The surface covered by the binder was a patch of strands, bordered by loops and part of a helix, on a DUF2283 domain-containing protein from a Solirubrobacterales bacterium. The binder was a nanobody of 113 residues.

Target sequence: MSVTVADIEFAQHHYDDRGDVLYLSVDGYDGHAPSPHADATPEGHGIEWDDKWRVIAMTLVNFKWLIERDGELRITWPDGHVTRDEPFRVLAAAA

Starting binder sequence: QVQLVESGGGLVQPGRSLRLSCAASGYTVSDYGTAWYRQAPGKQRELVASIFSSGSTKYADSVKGRFTISRDNGKNTVYLQMNSLKPEDTAVYYCNVGGGAYWGQGTQVTVSS

Predicted structure:
């Protein structure tokens, strides 16, 4: 099941309930090699990019906790814009 | 292959200081952001401090003025200097480098008299 975040479609997702972390990756993501670019957001989430600065993975920390607290998941992107993707309640319930 | 090794934890009395280290391999710390988290038993992970790839920093309100995140590019290591430690700082401390999927094993900090 694909997941869309900020109009980016991720082909794979995995929720780790021990740490409350949702991992998202695009089709063809190679988790065995370091991504060409990566950074954290102010919220503590992670973004990884390929050589052409396309987003290829995300790491969403405190995923269920933030959804319960806020009803949404705020992401502040490197250019400063903010997204608040509201559909995550379904994904959090299925995890 | 990315590896993160946290160290510097221990048992200390309130008011004392510790410096945690996050030694990275497989990544260059100046090219990626690094965050320190902590988790006490039965609580969610708390973001404590971040140093972004730009070099700018951010702190949780609970640690502002007491903790300082920094990096040493020559040693490929990120530090968390923790001053004026309080019992409520007791937790396992984790670093996460570059937004990758893996966390270190953590280092225990215990603040108790």
């Amino acid at each position: 099941m694909s997941v869309t975040v900020a109009d980016i479609e991720f082909a794979q997702h995995h929720y780790d309930d021990r740490g409350d972390v949702l991992y998202l990756s695009v089709d063809g993501y190679d988790g065995h090699a370091p991504s060409p670019h990566a950074d954290a957001t102010p919220e503590g989430h992670g973004i990884e990019w390929d050589d052409k600065w396309r987003v290829i993975a995300m790491t969403l920390v405190n995923f269920k906790w933030l959804i319960e607290r806020d009803g949404e998941l705020r992401i502040t992107w490197p250019d400063g814009h903010v997204t608040r993707d509201e559909p995550f309640r379904v994904l959090a319930a299925a995890a | 292959q990315v590896q993160l090794v946290e160290s510097g934890g221990g048992l200390v009395q309130p008011g004392r200081s510790l410096r945690l280290s996050c030694a990275a391999s497989g990544y260059t710390v100046s090219d990626y952001g690094t965050a320190w988290y902590r988790q006490a038993p039965g609580k969610q992970r708390e973001l404590v401090a971040s140093i972004f790839s730009s070099g700018s920093t951010k702190y949780a309100d609970s640690v502002k003025g007491r903790f300082t995140i920094s990096r040493d590019n020559g040693k490929n290591t990120v530090y968390l200097q923790m001053n004026s430690l309080k019992p409520e700082d007791t937790a396992v401390y984790y670093c996460n480098v570059g937004g990758g999927a893996y966390w270190g094993q953590g280092t225990q900090v215990t603040v108790s008299s």

Numbering is sequential along each chain, without an antibody scheme. At the start, the binder's CDR1 and CDR2 lay along target residues S35 to P42, CDR3 reached target Y23, and the framework met target Y23, P34, G44, V61, N62 and W65. All structures and outcomes here were computed, and none was confirmed by experiment.

## Mutant 1: D31W

The starting binder was the first working design. It received D to W at position 31, where the CDR1 aspartate grazed target A38. The mutant was predicted to rank below the working design and was dropped. It could not be placed reliably on the target, so no contacts explained the loss.

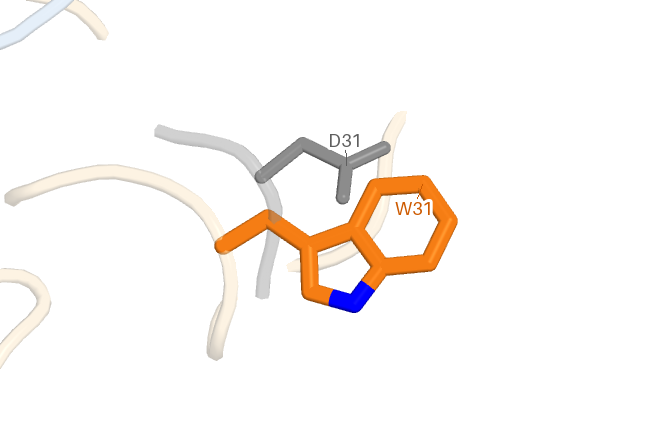
D31W, with the old side chain gray and the new one orange; target residues, blue in the close-ups, are too distant to be drawn here. Each close-up shows one of several predicted models, with close polar atoms joined by dashes; a bond that most other predictions lack is treated as absent in the text.

## Mutant 2: G33D

G to D at position 33 changed a CDR1 glycine whose backbone hydrogen-bonded to target D39. Predicted affinity fell, and the glycine stayed. The binding geometry was uncertain, but a carboxylate so near target D39 may have been repelled.

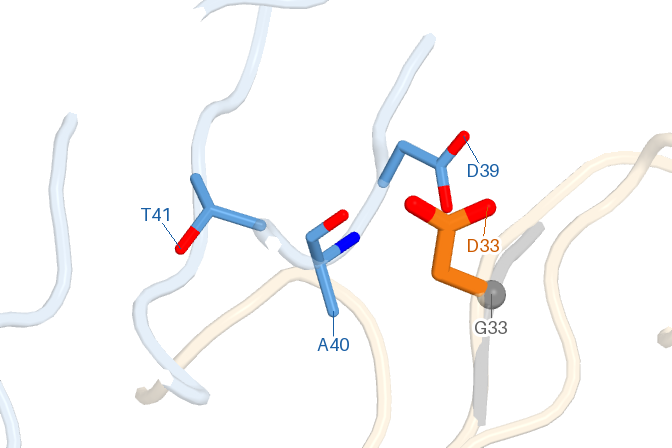
G33D laid onto the earlier pose, with target D39, A40 and T41.

## Mutant 3: F52L

F to L at position 52 replaced a CDR2 ring that rested on target A40, T41 and P42. The mutant was predicted to bind about as strongly as the working design, which was retained. The leucine lay against target D39, and binder L47 gained contact with target G44. These contacts may have offset those lost with the ring.

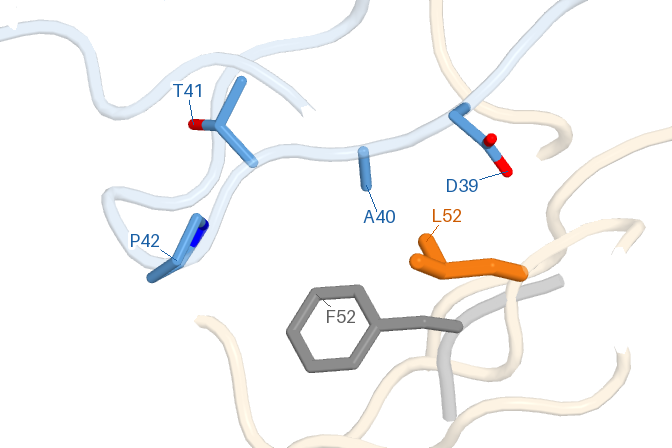
F52L with target D39, A40, T41 and P42.

## Mutant 4: G98K

G to K at position 98 altered a CDR3 glycine in faint contact with target A38, D39, I47 and E48. Computed binding was weaker than that of the working design, and the lysine was discarded. No dependable pose emerged. Despite the nearby acids, a long side chain may have been hard to accommodate against these strands.

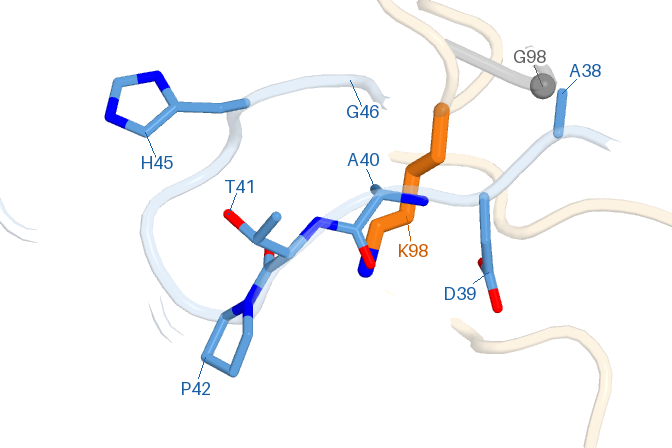
G98K laid onto the earlier pose, with target A38 to P42, H45 and G46.

## Mutant 5: D31I, Y32W, G99F, G100I

This mutant combined D to I at position 31, Y to W at position 32, G to F at position 99 and G to I at position 100. Binder Y32 had hydrogen-bonded to the target S35 backbone and leaned on target H37 and A38. The others had only brushed the target: D31 at A38, G99 at D39, G46, I47, E48 and T59, and G100 at E48 and T59.

Together the mutations were predicted to make the binder less potent, and none was kept. With no reliable pose and several changes at once, the loss could not be assigned to any one of them.

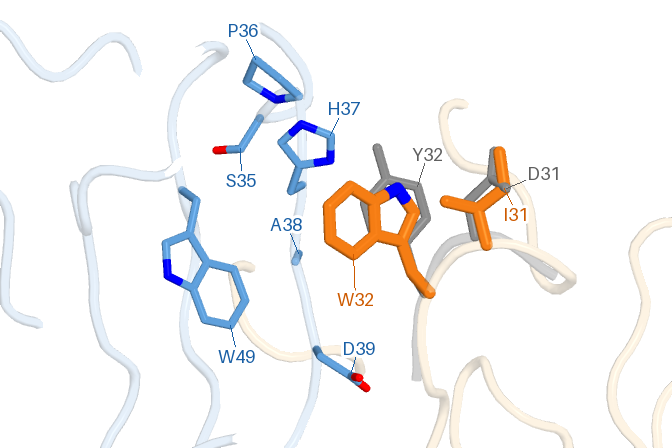
Y32W and D31I laid onto the earlier pose, with target S35 to D39 and W49.

## Mutant 6: K58V

K to V at position 58 removed a CDR2 lysine that lay against target P42 and hydrogen-bonded to its backbone. The mutant ranked below the working design in the prediction, so the lysine remained. Its placement was unresolved, though valine's short, nonpolar side chain probably could not replace the lysine's interactions.

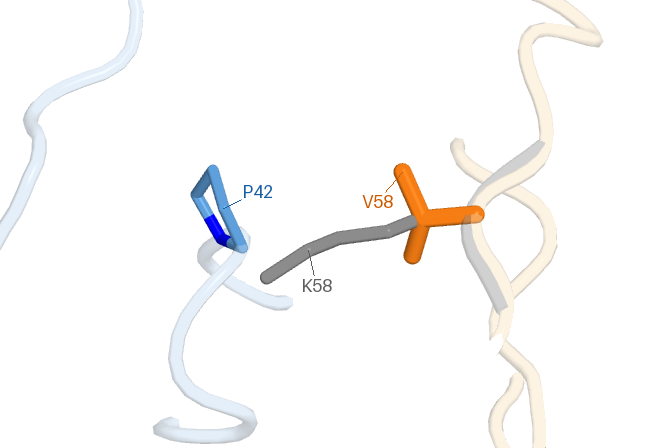
K58V laid onto the earlier pose, with target P42.

## Mutant 7: G99E

G to E at position 99 put an acid in CDR3, where glycine skimmed target D39, G46, I47, E48 and T59. Modelled affinity dropped, and the mutation was set aside. The complex was poorly defined, leaving repulsion from target D39 and E48 as one possible contribution.

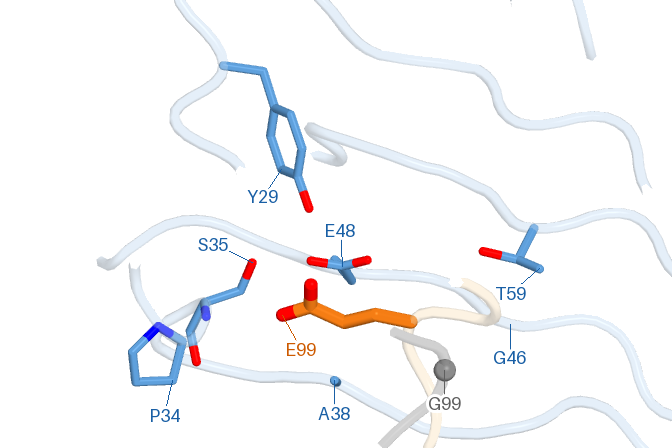
G99E laid onto the earlier pose, with target Y29, P34, S35, A38, G46, E48 and T59.

## Mutant 8: G99V

G to V at position 99 placed a branched, nonpolar residue at the same light contact with the target strands. The mutant was expected to bind less strongly than the working design and was not adopted. It had no trustworthy pose, but because valine is neutral, charge alone seemed unlikely to explain the losses here.

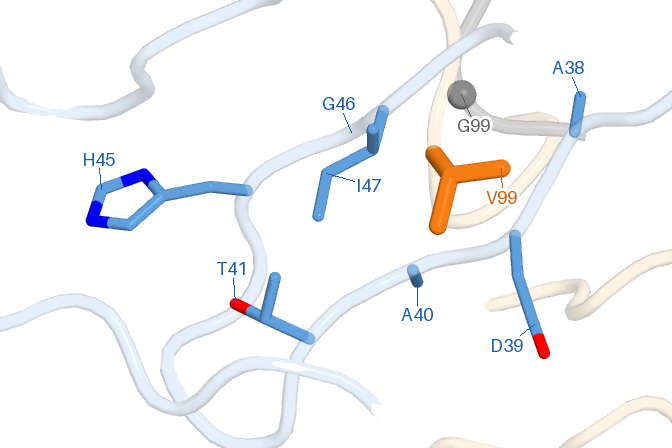
G99V laid onto the earlier pose, with target A38 to T41 and H45 to I47.

## Mutant 9: G99Q

G to Q at position 99 exchanged the glycine near target D39 and E48 for a neutral amide. Predicted binding was weaker, and the working design stood. Glutamine can donate hydrogen bonds to acids, but there was no settled structure in which to look for them.

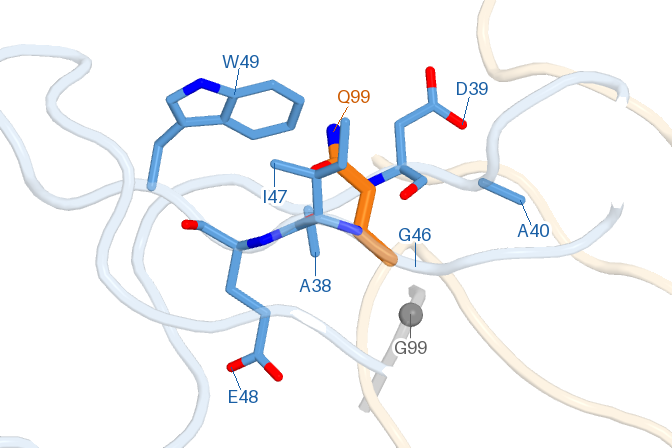
G99Q laid onto the earlier pose, with target A38 to A40 and G46 to W49.

## Mutant 10: G99A

G to A at position 99 added just a methyl group where glycine grazed the target strands. In the prediction this made the binder less potent, and it was not kept. The pose was again uncertain. A loss from so small a change suggested that, in this working design, the loop's conformation was easily disturbed.

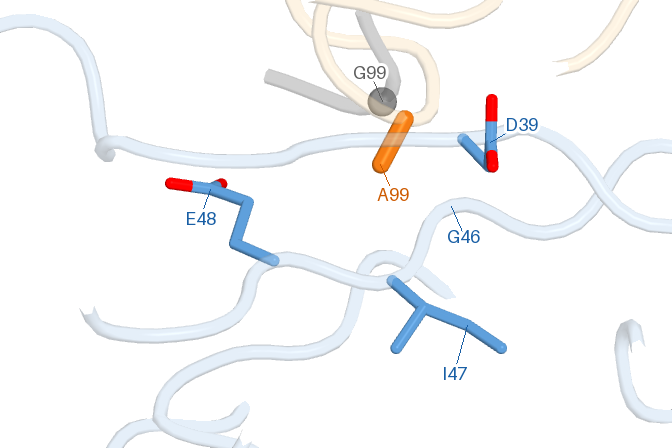
G99A with target D39, G46, I47 and E48.

## Mutant 11: F52Y

F to Y at position 52 added a hydroxyl to the ring that sat on target A40, T41 and P42. The mutant was predicted to rank below the working design and was dropped. It could not be positioned with confidence. Since leucine had been tolerated, the hydroxyl may have been awkward to fit at the tip of a rigid ring.

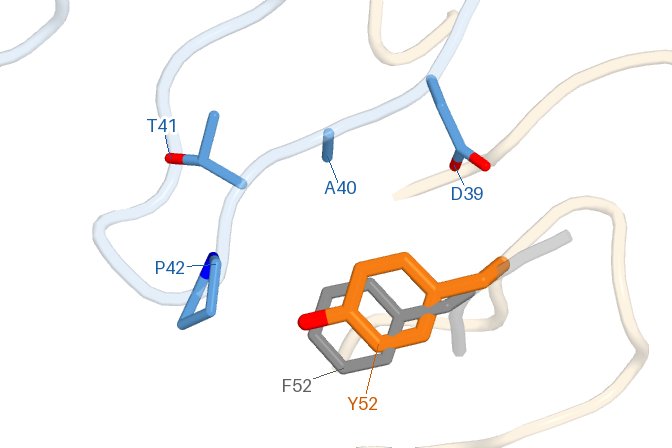
F52Y with target D39, A40, T41 and P42.

## Mutant 12: D31Y

D to Y at position 31 replaced the aspartate at the edge of target A38. Computed affinity fell, and the aspartate was retained. As with tryptophan here, no clear binding geometry emerged, and the cause remained open.

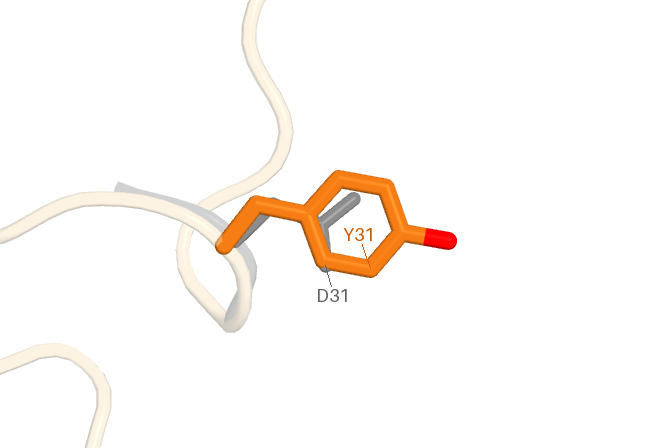
D31Y laid onto the earlier pose, with no target residue close enough to be drawn.

## Mutant 13: Y32I

Y to I at position 32 removed the tyrosine that bonded to the target S35 backbone and touched target H37 and A38. The mutant was predicted to bind less strongly, leaving the working design unchanged. Its pose was unreliable, but losing the broad ring and its hydroxyl was a plausible cause.

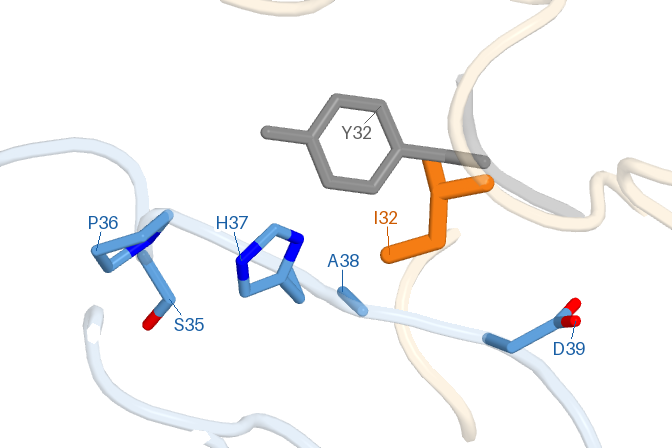
Y32I laid onto the earlier pose, with target S35 to D39.

## Mutant 14: Y32V, G33N, F52R, S53H

This mutant combined Y to V at position 32, G to N at position 33, F to R at position 52 and S to H at position 53. Binder Y32 had contacted target S35, H37 and A38, and binder F52 had covered target A40 to P42. Binder G33 and S53 had both hydrogen-bonded to target D39.

Predicted binding was far stronger, and the mutant became the working design. Binder R52 formed a salt bridge with target D39, while binder N33 hydrogen-bonded to that aspartate and to the target A38 backbone. Binder V32 only skimmed target P34 to P36, and binder H53 had no consistent contact. In the framework, Q44, R45 and L47 gained packing against target N62, V61 and G44 respectively, while Y37 lost its contact with target V61.

Pairing target D39 with a positive charge and an amide may have driven the gain, but none of these mutations was tested alone.

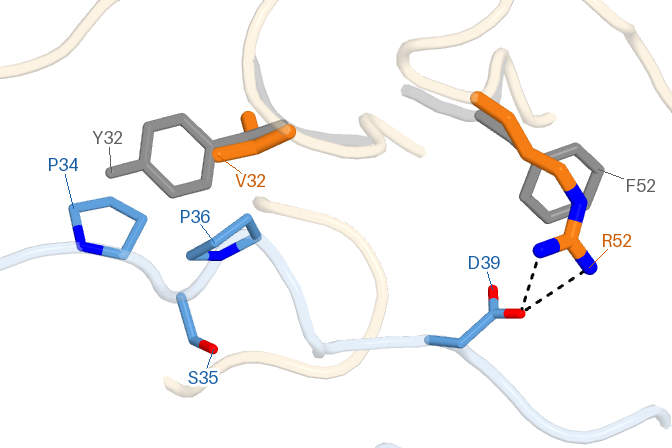
Y32V and F52R, with the earlier binder laid onto the mutant's pose, beside target P34, S35, P36 and D39.

## Mutant 15: G99F

G to F at position 99 replaced a glycine that now shared a backbone-to-backbone hydrogen bond with target I47. The mutation was predicted to make the binder more potent and was carried forward.

Binder F99 lay across target A38, D39 and A40, and its backbone hydrogen-bonded to target T59. Binder V32 also settled against target P34. Binder N33 and G98 lost their hydrogen bonds to target D39, and binder Y37 lost its packing against target G44.

A flat ring covering the strand apparently outweighed those losses. The same mutation had been part of mutant 5, but that mutant and the smaller substitutions here were built on the starting binder. The benefit may therefore have depended on the neighbouring loops as well as on the ring.

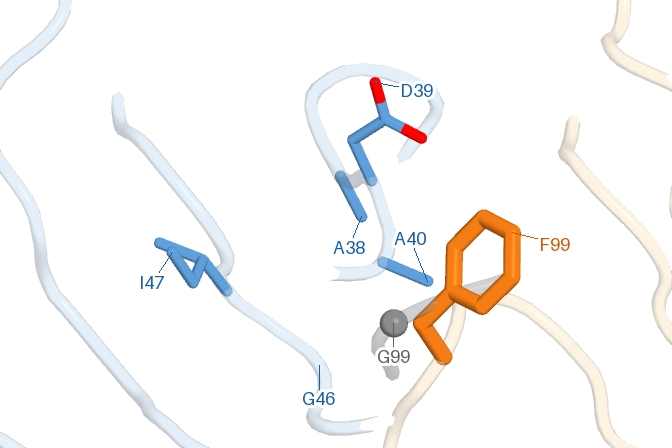
G99F with target A38, D39, A40, G46 and I47.

## Mutant 16: V32Y

V to Y at position 32 restored the original residue where valine touched target P34. The mutant was predicted to rank above the working design and replaced it. The tyrosine stretched along target P34, S35 and P36, and binder Y102 gained contact with target A33. Binder Y27 and R45 lost packing against target P34 and V61 respectively.

Aromatic rings stack well against proline, which probably favored tyrosine on this loop. The result also suggested that valine had not been the source of the gain in mutant 14.

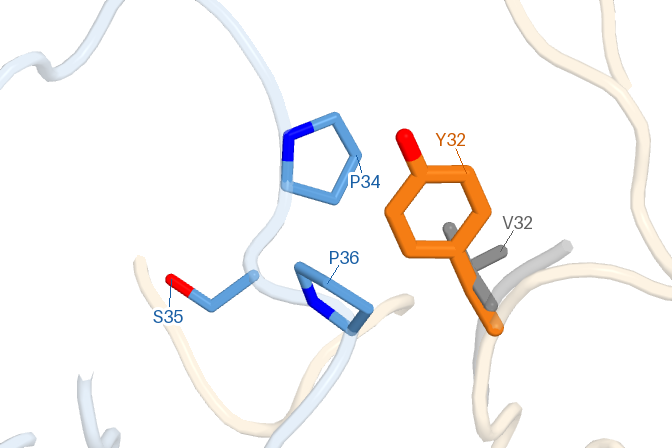
V32Y with target P34, S35 and P36.

## Mutant 17: T28N

T to N at position 28 changed a CDR1 residue with no persistent target contact. Predicted affinity stayed about where it was, and the threonine was kept. The asparagine did not engage the target either, which likely explained why the exchange mattered little.

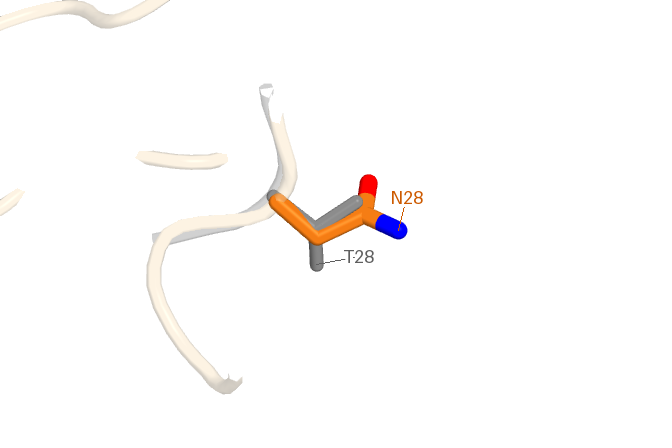
T28N, with no target residue close enough to be drawn.

## Mutant 18: G100R

G to R at position 100 replaced a CDR3 glycine that lightly touched target Y23, E48 and T59. The mutant was predicted to bind far less strongly than the working design and was discarded.

The arginine formed a salt bridge with target E48, hydrogen-bonded to target Y29 and the A33 backbone, and pressed against target P34 and E48. Binder F99 gained contact with target G46. However, binder Y32 and V97 lost their packing against target P36 and P34 respectively, and binder Y102 lost its bond to the target A33 backbone. The arginine seemed to make its own contacts by displacing more valuable ones along the target loop.

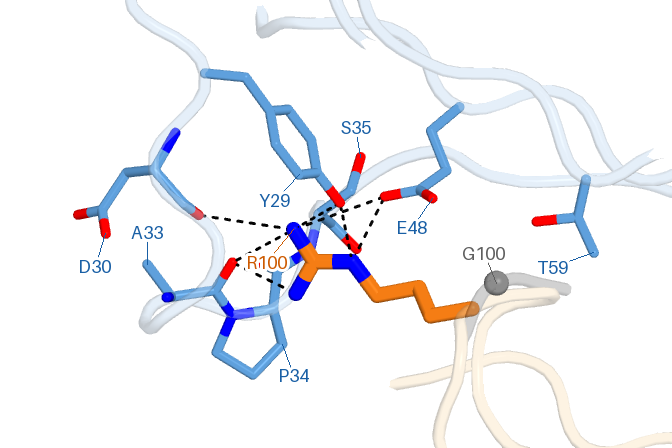
G100R with target Y29, D30, A33, P34, S35, E48 and T59.

## Mutant 19: N33L

N to L at position 33 removed the amide that hydrogen-bonded to the target A38 backbone. Computed binding was far weaker than that of the working design, and the asparagine stayed.

The leucine rested on target A38 and D39. Binder Y37 gained contact with target V61, and binder K58 formed a salt bridge with target D39. Binder Y32 and V97 again came away from target P36 and P34, and binder Y102 lost its bond to the target G31 backbone. Leucine is close to asparagine in size, but its side chain cannot hydrogen-bond, so the amide may have helped align the binder with the adjoining target loop.

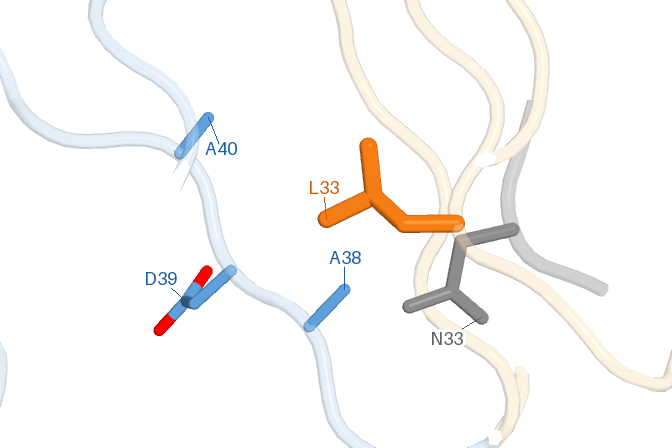
N33L with target A38, D39 and A40.

## The resulting design

The best design was mutant 16, which was predicted to bind far more strongly than the starting binder and had a confidently modelled interface. It carried G33N, F52R, S53H and G99F, with position 32 returned to tyrosine.

Final binder sequence: QVQLVESGGGLVQPGRSLRLSCAASGYTVSDYNTAWYRQAPGKQRELVASIRHSGSTKYADSVKGRFTISRDNGKNTVYLQMNSLKPEDTAVYYCNVGFGAYWGQGTQVTVSS

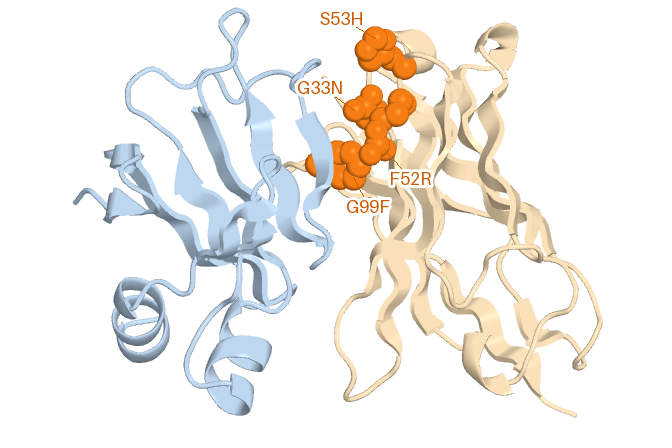
The whole final complex, with the target pale blue, the binder pale orange and the side chains that differ from the start as orange spheres.

## What the target wanted from a binder

The predictions favored a binder that met the target's A38 to A40 strand with a hydrogen-bonding amide at position 33 and a phenyl ring at position 99. Arginine at position 52 complemented target D39, although its contribution was never isolated. Binder H53 arrived with it and made no lasting contact.

On the target's G31 to P36 loop, the predictions favored tyrosine over valine at binder position 32, with binder V2, V97 and Y102 also holding that loop. Binder Y37, Q44, R45, L47, A101 and W103 completed the interface across target Y23, G44, V61, N62 and W65, but were never varied.

In the final design, the predictions strongly disfavored leucine at position 33 and arginine in place of glycine at position 100, both of which added contacts while loosening the hold on the target loop. In the starting binder, they disfavored large aromatics at 31, isoleucine at 32, aspartate at 33, tyrosine at 52, valine at 58, lysine at 98, and alanine, valine, glutamate or glutamine at 99. Those preferences may not all transfer once the surrounding loops change.